Editing an antibody Fv against a phage terminase small subunit

The target was a P27 family phage terminase small subunit from Bacillaceae, possibly just one domain of the protein. The site was a set of helices bearing both charged and hydrophobic side chains, together with neighbouring loops.

Target sequence: MRVSDINKLRQELLKEYENDALKRAYVERYISFLKIDKKCDTDINKNGTMIWIVNGSQRFAKTNPAVTTKLEIAKKLERLEHLIGIAAEPEAPPPKEEKKNKRKSSLI

Starting binder, an antibody Fv: VH: QVQLQQPGAELVKPGASVKLSCKASGYDFTHKYMNWVKQRPGQGLEWIGNVYPKSGDTNYNEKFKNKATLTVDTSSSTAYMQLSSLTSDDSAFYYCVRQRLFIFDYWGQGTLVTVSA VL: EIVMTQAAPSVPVTPGESVSISCRSSKSLLFYFSANFLNWFLQRPGQSPQLLIYRASNRASGVPDRFSGSGSETAFTLRTSRVEAEDVGVYYCMQTLQEPYTFGSGTKLELK

The two are predicted to dock like this:
Amino acid sequence: MRVSDINKLRQELLKEYENDALKRAYVERYISFLKIDKKCDTDINKNGTMIWIVNGSQRFAKTNPAVTTKLEIAKKLERLEHLIGIAAEPEAPPPKEEKKNKRKSSLI
Amino acid sequence: QVQLQQPGAELVKPGASVKLSCKASGYDFTHKYMNWVKQRPGQGLEWIGNVYPKSGDTNYNEKFKNKATLTVDTSSSTAYMQLSSLTSDDSAFYYCVRQRLFIFDYWGQGTLVTVSA
Amino acid sequence: EIVMTQAAPSVPVTPGESVSISCRSSKSLLFYFSANFLNWFLQRPGQSPQLLIYRASNRASGVPDRFSGSGSETAFTLRTSRVEAEDVGVYYCMQTLQEPYTFGSGTKLELK
């Protein structure tokens, strides 16, 4: 499965949650936002991150609305990844050191 | 408690076929992919393919597409892999592995297939 | 096909030592924002593989907290602090982003 195959990803996730209406709703929302994000990438690739606005004889540069949209939905996408169970946890802090030489194997 | 039970060993002749079983318990068998993995003795791991028990749909590693056939019996919660036209290259451990959200979280103990004349 | 590379075939260790095992992928395993489809397994002598880490950094149930995973995209590290005798075995990384699912060649952790 390739990352660009969002519809196949949707199908696989929904199989995992066939009987879980809440998770299925999260999956559908996640897929919807992924499709929006992809359309924003297409716009940015075509038009750049800045666009020119002509007002009479003046030209202004402003942020492409597609960039703004990507920024607005990024946190929502990350949260949805957690809600549907595919997110990675943040990197853990280093384990507390050391005890002297513990041969405290898995047992005892 | 999730368990995947596999027979320990199979001794087979070259050119024959063998059907390996994997009996699942402790979870909803029909809604989790079951995967199969090959490991030649003392060597690494290769993914063979998987099956979704509710539908019987399969996905194969192209390398094994003409070697392995994956099936299930949902009434007995058992997955099967048939290996055909056995050669010495097929002598290996074969594991069944449950998949949950693209994670291989529970492994059977493996079946050692020995292909010997 | 995504190639998984574990450059070190073996790592000798002394009990109580901290050790890191590296894994690289030929393609980014990051799916969008936070999900790296990278798993780590330990295969102890004579046993089947056991899941240690999923999604690059999540410990599986029952795995001691001395194990941790880190990294993103194409470079990943499994670390175990205070190595114990039961940690001896072969460590494999594996990707589930794209079929065929592929494993690294393994890194054997050996006591000196």
């Amino acid at each position: 499965m390739r990352v660009s195959d969002i519809n196949k990803l949707r199908q696989e996730l929904l199989k995992e949650y066939e009987n879980d209406a809440l998770k299925r709703a999260y999956v559908e929302r996640y897929i919807s936002f992924l499709k929006i994000d992809k359309k924003c990438d297409t716009d940015i690739n075509k038009n750049g991150t800045m666009i020119w606005i002509v007002n009479g004889s003046q030209r202004f540069a402003k942020t492409n609305p597609a960039v703004t949209t990507k920024l607005e939905i990024a946190k929502k996408l990350e949260r949805l990844e957690h809600l549907i169970g595919i997110a990675a946890e943040p990197e853990a802090p280093p384990p507390k050191e050391e005890k002297k030489n513990k041969r405290k194997s898995s047992l005892i | 408690q999730v368990q995947l039970q596999q027979p320990g060993a199979e001794l087979v002749k070259p050119g024959a076929s063998v059907k390996l079983s994997c009996k699942a318990s402790g979870y909803d068998f029909t809604h989790k992919y079951m995967n199969w993995v090959k490991q030649r003795p003392g060597q690494g791991l290769e993914w063979i393919g998987n099956v979704y028990p509710k539908s019987g749909d399969t996905n194969y590693n192209e390398k094994f597409k003409n070697k392995a056939t994956l099936t299930v019996d949902t009434s007995s919660s058992t997955a099967y892999m048939q290996l055909s036209s056995l050669t010495s290259d097929d002598s290996a451990f074969y594991y069944c592995v449950r998949q949950r959200l693209f994670i291989f979280d529970y492994w059977g103990q493996g079946t050692l297939v020995t292909v010997s004349a | 096909e995504i190639v998984m590379t574990q450059a070190a075939p073996s790592v000798p260790v002394t009990p109580g030592e901290s050790v890191s095992i590296s894994c690289r992928s030929s393609k980014s395993l990051l799916f969008y924002f936070s999900a790296n489809f990278l798993n780590w397994f330990l295969q102890r002598p004579g046993q089947s593989p056991q899941l240690l880490i999923y999604r690059a950094s999540n410990r599986a149930s029952g795995v001691p907290d001395r194990f941790s995973g880190s990294g993103s995209e194409t470079a990943f590290t499994l670390r175990t602090s205070r190595v114990e005798a039961e940690d001896v075995g072969v460590y494999y990384c594996m990707q589930t982003l794209q079929e065929p699912y592929t494993f690294g060649s393994g890194t054997k952790l050996e006591l000196k």

Binder residues carry the label HC (heavy chain) or LC (light chain), and unlabelled residues belong to the target. Numbering runs sequentially along each chain, without an antibody scheme. Nothing was measured, and all structures and effects on binding came from computation.

At the start, the HC loops lay mainly along E12 to E18. LC CDR1 met hydrophobic residues including Y30, L34 and L77, and LC CDR2 followed the loop from I86 to E89. Each variant was made from, and compared with, the parent sequence, meaning the best design up to that point.

1. HC L101H altered a CDR3 leucine that lay against E16, Y17 and G85 and hydrogen-bonded to E16 through its backbone. Predicted affinity went down, and the edit was dropped. The variant could not be placed reliably on the target, so no contacts were available to explain why histidine suited this sequence less well.

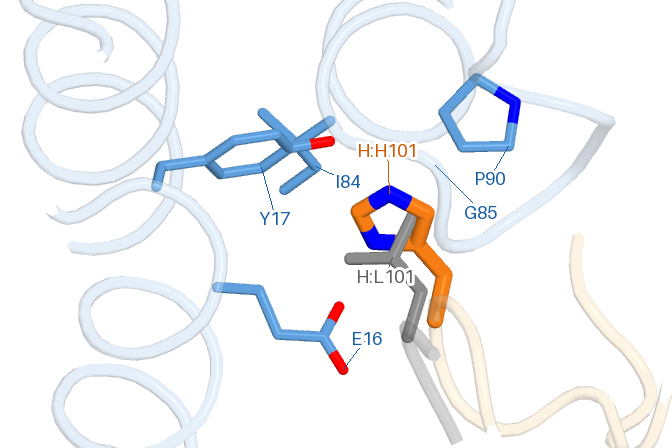
HC L101H near E16, Y17 and G85, with the old side chain in gray, the new one in orange and target residues in blue. Each close-up shows one of several predicted models, with close polar atoms joined by dashes; a bond that most other predictions lack is treated as absent in the text.

2. LC Y32T and LC F33P replaced adjacent CDR1 aromatics, the first touching V3 and L34 and the second A74 and L77. The interface was predicted to bind worse, and neither edit was kept. The binding arrangement became uncertain. Losing both rings may have removed too much hydrophobic surface, and proline also constrains the backbone, but the effects could not be separated.

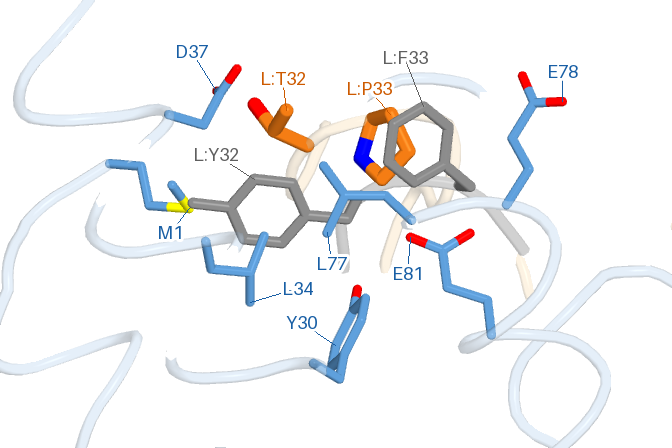
LC Y32T and LC F33P, shown with Y30, L34, D37, L77 and E81.

3. LC F33K put lysine in place of the ring resting on A74 and L77. Carrying it, the binder formed a weaker predicted interaction than the parent sequence, which was retained. No dependable pose emerged. In this background, a charged side chain may have been a poor substitute beside those nonpolar residues.

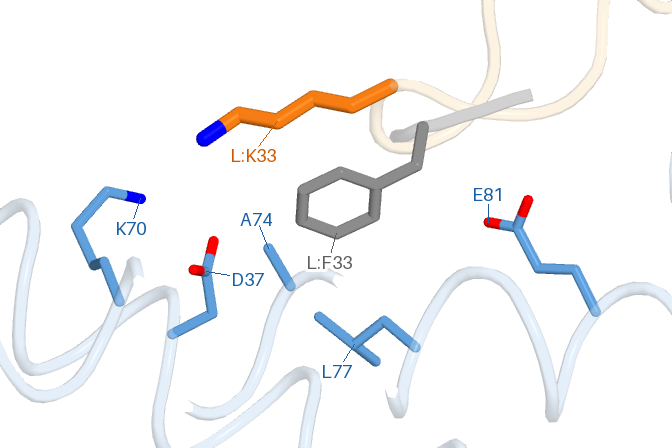
LC F33K laid onto the earlier design's pose, with D37, A74, L77 and E81.

4. LC F33I exchanged the same ring, with its A74 and L77 contacts, for a branched hydrophobic side chain. Predicted binding paralleled that of the parent sequence, and the edit was not adopted. The binder shifted so that isoleucine met L77, E78 and E81, while LC Y32 reached L77 and hydrogen-bonded to D37. These adjustments probably compensated for the missing ring.

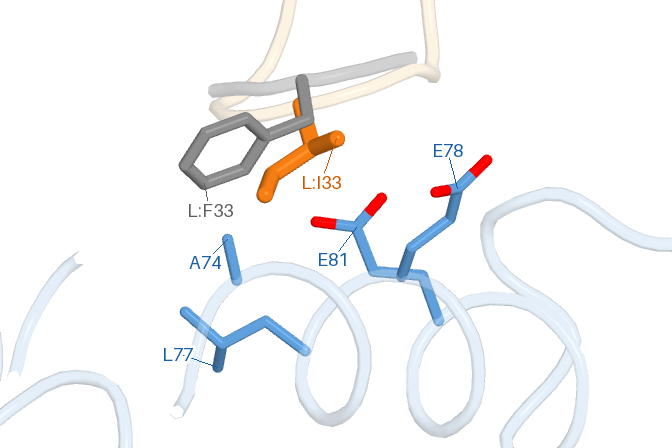
LC F33I among A74, L77, E78 and E81, with the old binder laid onto the new pose.

5. HC L101F enlarged the leucine beside E16, Y17 and G85, while LC F33I again replaced the ring on A74 and L77. Together they made the binder bind worse in the prediction, and both were discarded. There was no trustworthy pose to inspect. Since LC F33I alone had been neutral, suspicion fell on HC L101F, whose large nonpolar ring may have fitted this partly polar spot badly.

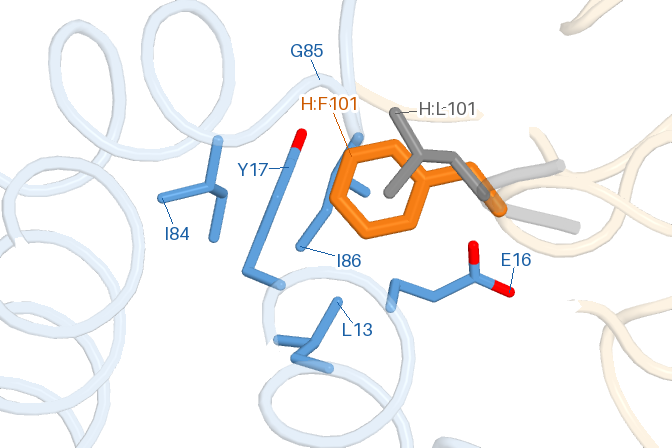
HC L101F, shown with L13, E16, Y17 and G85.

6. LC A35K lengthened a CDR1 alanine touching I86, and LC S57F replaced a CDR2 serine hydrogen-bonded to the E89 backbone. With these edits, binding was expected to be far poorer, so the parent sequence stayed. The model settled on no clear arrangement. Either bulky replacement could have crowded the target's loop, and phenylalanine also lacks serine's hydrogen-bonding hydroxyl.

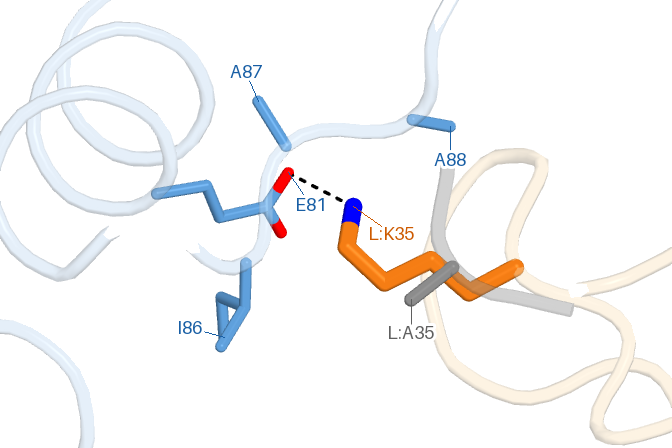
LC A35K, shown with E81, I86, A87 and A88.

7. LC Q98E added a negative charge at a CDR3 position that only grazed M1 and R2. Predicted affinity stayed about the same, and the edit was left behind. The glutamate lay against R2 without forming a salt bridge. Opposite charges at an interface's edge often contribute little because water competes for them, which may have applied here.

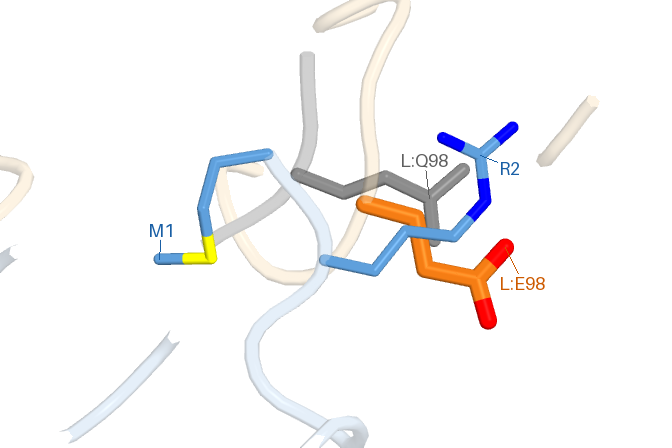
LC Q98E beside M1 and R2.

8. LC L97T shortened a CDR3 leucine that contacted V3. The interface was computed to bind worse, and leucine was retained. The variant's placement was unreliable, but a smaller, more polar side chain plausibly gave less hydrophobic cover to the target's N-terminus.

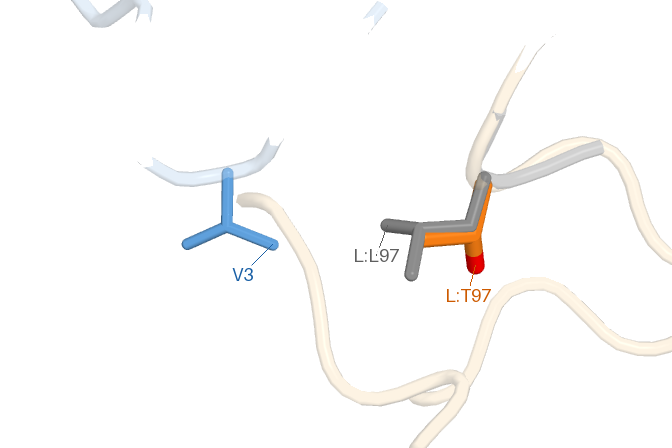
LC L97T laid onto the earlier design's pose, next to V3.

9. HC Y52L replaced a CDR2 tyrosine that lay along K15 and hydrogen-bonded to its backbone, and HC L101I reshaped the leucine beside E16, Y17 and G85. Carrying both, the binder had a weaker predicted interaction than the parent sequence, and neither was kept. No convincing pose was found. Loss of the tyrosine ring or isoleucine's branching close to the backbone could each have contributed.

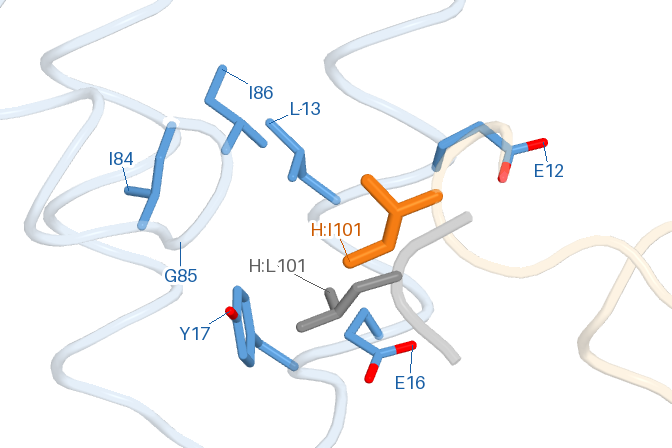
HC L101I, shown with L13, E16, Y17, G85 and I86.

10. LC N58S trimmed a CDR2 asparagine that touched A88 and E89 and hydrogen-bonded to the E89 backbone. The variant outperformed the parent sequence in predicted binding and took its place. Serine kept the hydrogen bond with less surrounding contact, and the pose shifted. A shorter polar side chain may have let the binder settle more comfortably, though the local contacts alone did not explain the gain.

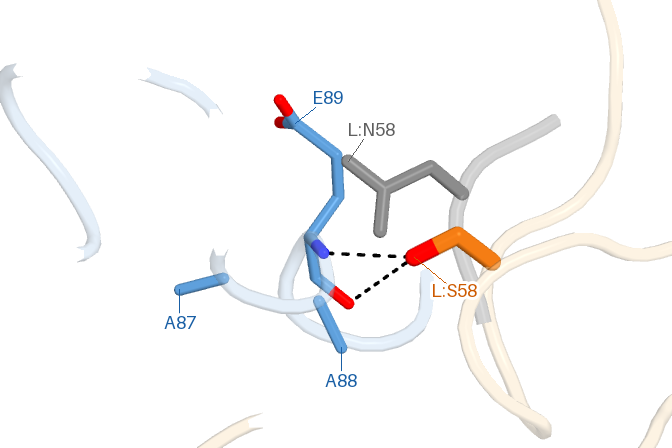
LC N58S beside A87, A88 and E89.

11. HC F102R changed a CDR3 phenylalanine that, in the shifted pose, touched only M1. The edit made the binder bind better in the model and was carried forward. Arginine formed a salt bridge with E12 as the pose moved again. HC N59 gained a hydrogen bond to K8, LC F31 reached M1 and LC F33 reached E78, while HC Y33 lost its hydrogen bond to E12. Trading a lightly used ring for a complementary charge probably outweighed that loss.

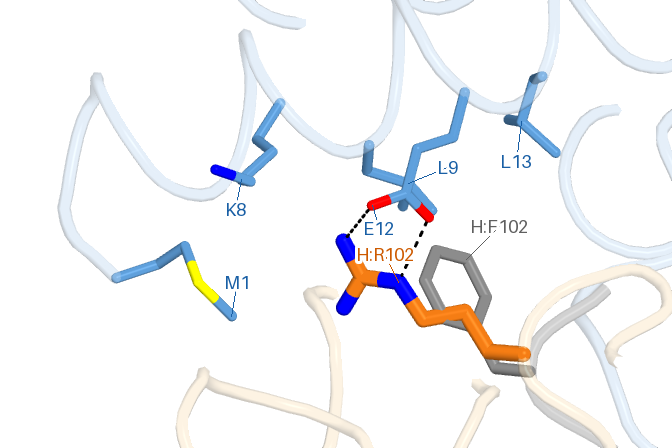
HC F102R, shown with M1, K8, L9, E12 and L13.

12. HC Y52R replaced the tyrosine lying along K15 and bonded to its backbone. LC F33Y added a hydroxyl to the ring that now touched A74, L77 and E78, at a position whose backbone bonded to E81. With this pair, binding was predicted to be poorer, and both were dropped. LC Y33 kept those contacts and added a hydrogen bond to D37. HC R52 formed a salt bridge with E18 but brought positive charge close to K15, and the HC D57 salt bridge to K15 and HC H31 packing against E18 disappeared. Disruption around K15 seemed the likelier cause, although neither edit was tested alone.

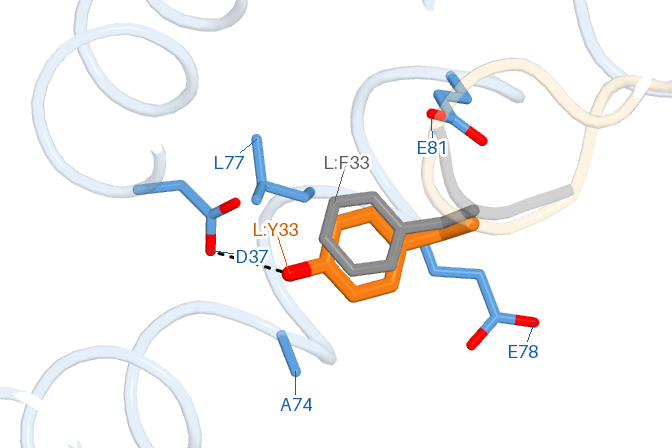
LC F33Y, shown with D37, A74, L77, E78 and E81.

13. HC D57L removed the CDR2 charge paired with K15, and LC F31G removed a CDR1 ring nestled among M1, L9, Y30 and I86. Predicted affinity fell sharply, and the parent sequence stood. The complex could not be modelled with confidence. Losing a salt bridge, vacating a hydrophobic patch and loosening the loop with glycine were all plausible costs, in unknown proportions.

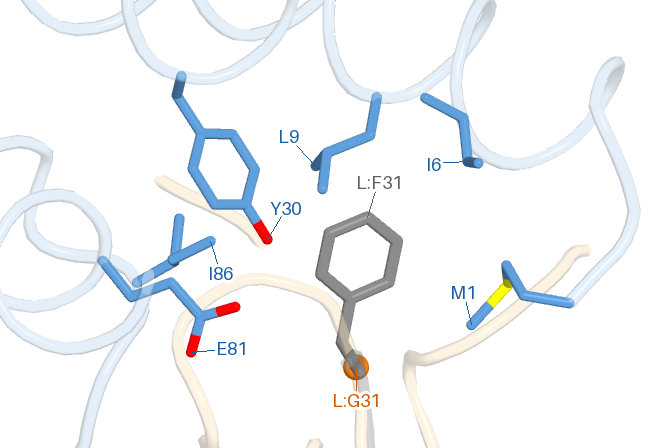
LC F31G laid onto the earlier design's pose, with M1, L9, Y30 and I86.

14. LC R55M replaced a CDR2 arginine that ran along I86, A87 and A88 and hydrogen-bonded to the I86 backbone. The interface was predicted to bind worse, so arginine remained. Methionine touched only I86, and LC S58 lost its bond to the E89 backbone. Arginine's reach and hydrogen-bond donors apparently helped hold this loop in a way methionine could not.

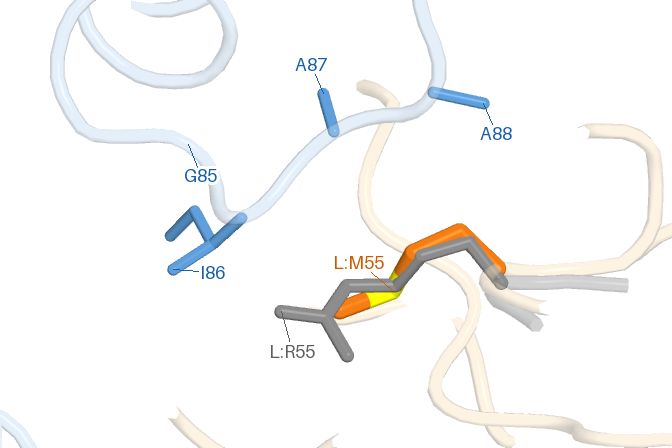
LC R55M beside G85, I86, A87 and A88.

15. LC F33K was tried in the updated parent sequence, where the ring touched A74, L77 and E78 and the backbone bonded to E81. Carrying it, the binder roughly matched the parent sequence in predicted binding, and the edit was not kept. In a shifted pose, lysine retained the E78 contact and the backbone bond. LC Y32 picked up D37 and L77, while LC F37 lost I86. Compensation by the neighbouring tyrosine may explain why an edit unfavorable in variant 3 was tolerated here.

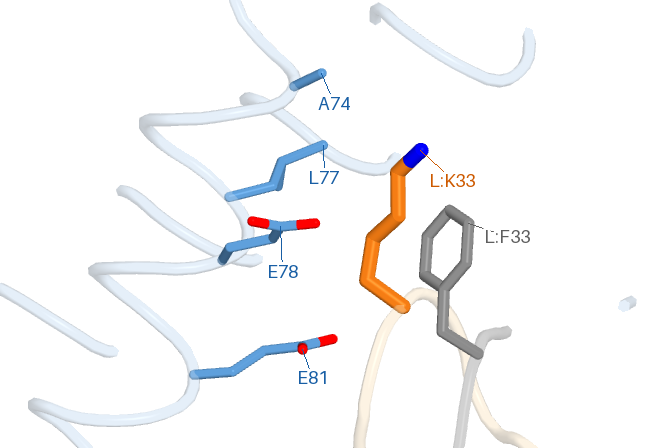
LC F33K, shown with A74, L77, E78 and E81.

16. LC S34N enlarged a CDR1 serine that hydrogen-bonded to E81 through both side chain and backbone. Predicted binding paralleled that of the parent sequence, which stayed in place. Asparagine kept the backbone bond but turned its side chain to bond with E78, and LC Y32 gained contact with D37. Swapping one glutamate partner for another appeared to be an even trade.

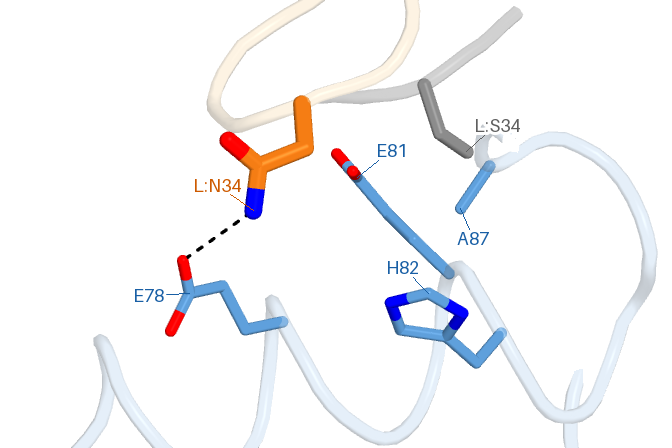
LC S34N, shown with E78, E81, H82 and A87.

17. HC Y52H put a smaller ring in place of the tyrosine that lay along K15 and bonded to its backbone. The edit left modelled binding essentially unchanged and was not adopted. Histidine still rested against K15 but lacked the hydrogen bond, suggesting that the ring's packing mattered more than tyrosine's hydroxyl.

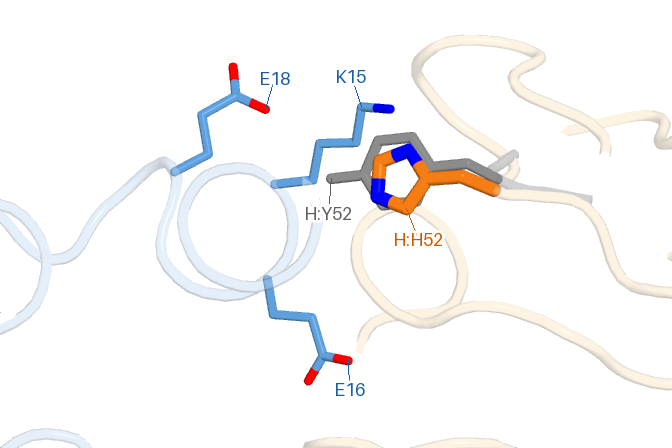
HC Y52H beside K15, E16 and E18.

18. HC L101H replaced the leucine that touched Y17 and G85 and bonded to E16 through its backbone, while LC F31L reduced the ring among M1, L9, Y30 and I86. With these edits, binding was expected to be better, and the variant became the parent sequence. Histidine kept the backbone bond, lay against L13 and Y17, and added hydrogen bonds to E16, Y17 and the G85 backbone. LC L31 contacted M1, Y30 and L34. HC Q99 gained a hydrogen bond to E12, and LC Y32 took over A74 and L77 from LC F33. The new polar network was a plausible source of the gain, but HC L101H alone had been unfavorable in variant 1. It may have needed LC F31L or the intervening edits, so neither member of the pair could take sole credit.

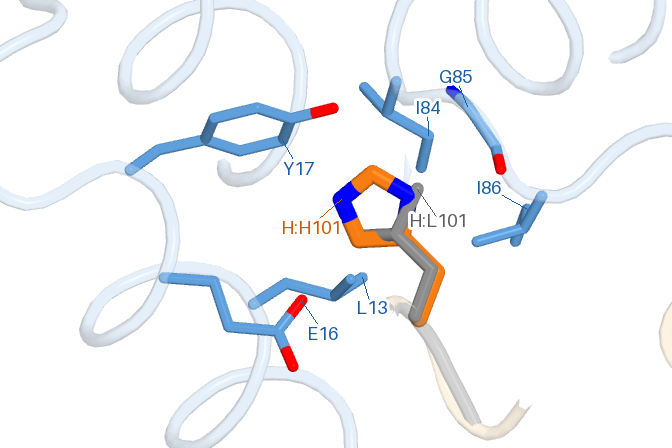
HC L101H among L13, E16, Y17 and G85, with the old binder laid onto the new pose.

The best design overall was variant 18, which carried HC L101H, HC F102R, LC F31L and LC N58S. It was predicted to bind far better than the starting binder, with a confidently modelled interface.

Final sequence: VH: QVQLQQPGAELVKPGASVKLSCKASGYDFTHKYMNWVKQRPGQGLEWIGNVYPKSGDTNYNEKFKNKATLTVDTSSSTAYMQLSSLTSDDSAFYYCVRQRHRIFDYWGQGTLVTVSA VL: EIVMTQAAPSVPVTPGESVSISCRSSKSLLLYFSANFLNWFLQRPGQSPQLLIYRASSRASGVPDRFSGSGSETAFTLRTSRVEAEDVGVYYCMQTLQEPYTFGSGTKLELK

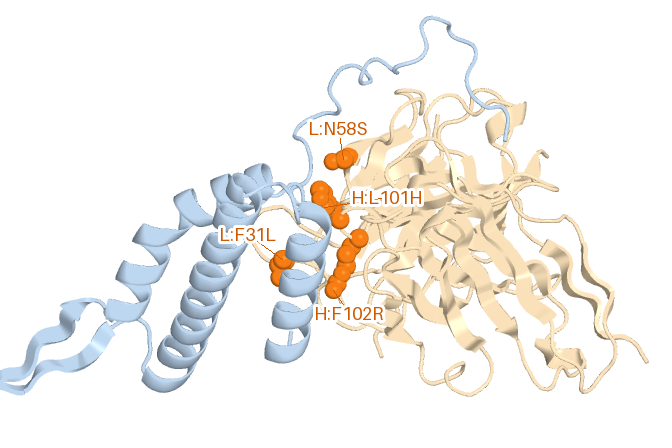
The whole final complex, with the target in pale blue, the binder in pale orange and side chains that differ from the start as orange spheres.

Along the target's K8 to E18 stretch, the predictions favored complementary polar chemistry. Arginine at HC 102 paired with E12, a ring at HC 52 covered K15, and HC D57 and HC K54 formed salt bridges with K15 and E18. Histidine at HC 101 linked E16, Y17 and G85, but was favored only alongside the other retained edits.

The patch around M1, Y30, L34, A74 and L77 was best served in the models by substantial hydrophobic side chains: leucine at LC 31 and LC 97, and tyrosine at LC 32. LC 33 was more tolerant, depending on background, and serine or asparagine at LC 34 suited the nearby glutamates. For the backbone of the I86 to E89 loop, the predictions favored hydrogen-bond donors, with a long arginine at LC 55 and a compact serine at LC 58.

The predictions argued against shrinking LC 97 to threonine or removing the donors at LC 55. Less certainly, because these edits came in pairs, they discouraged glycine or proline in LC CDR1, added bulk at LC 35, LC 57 or HC 101, and placing positive charge beside K15 or removing its acidic partner.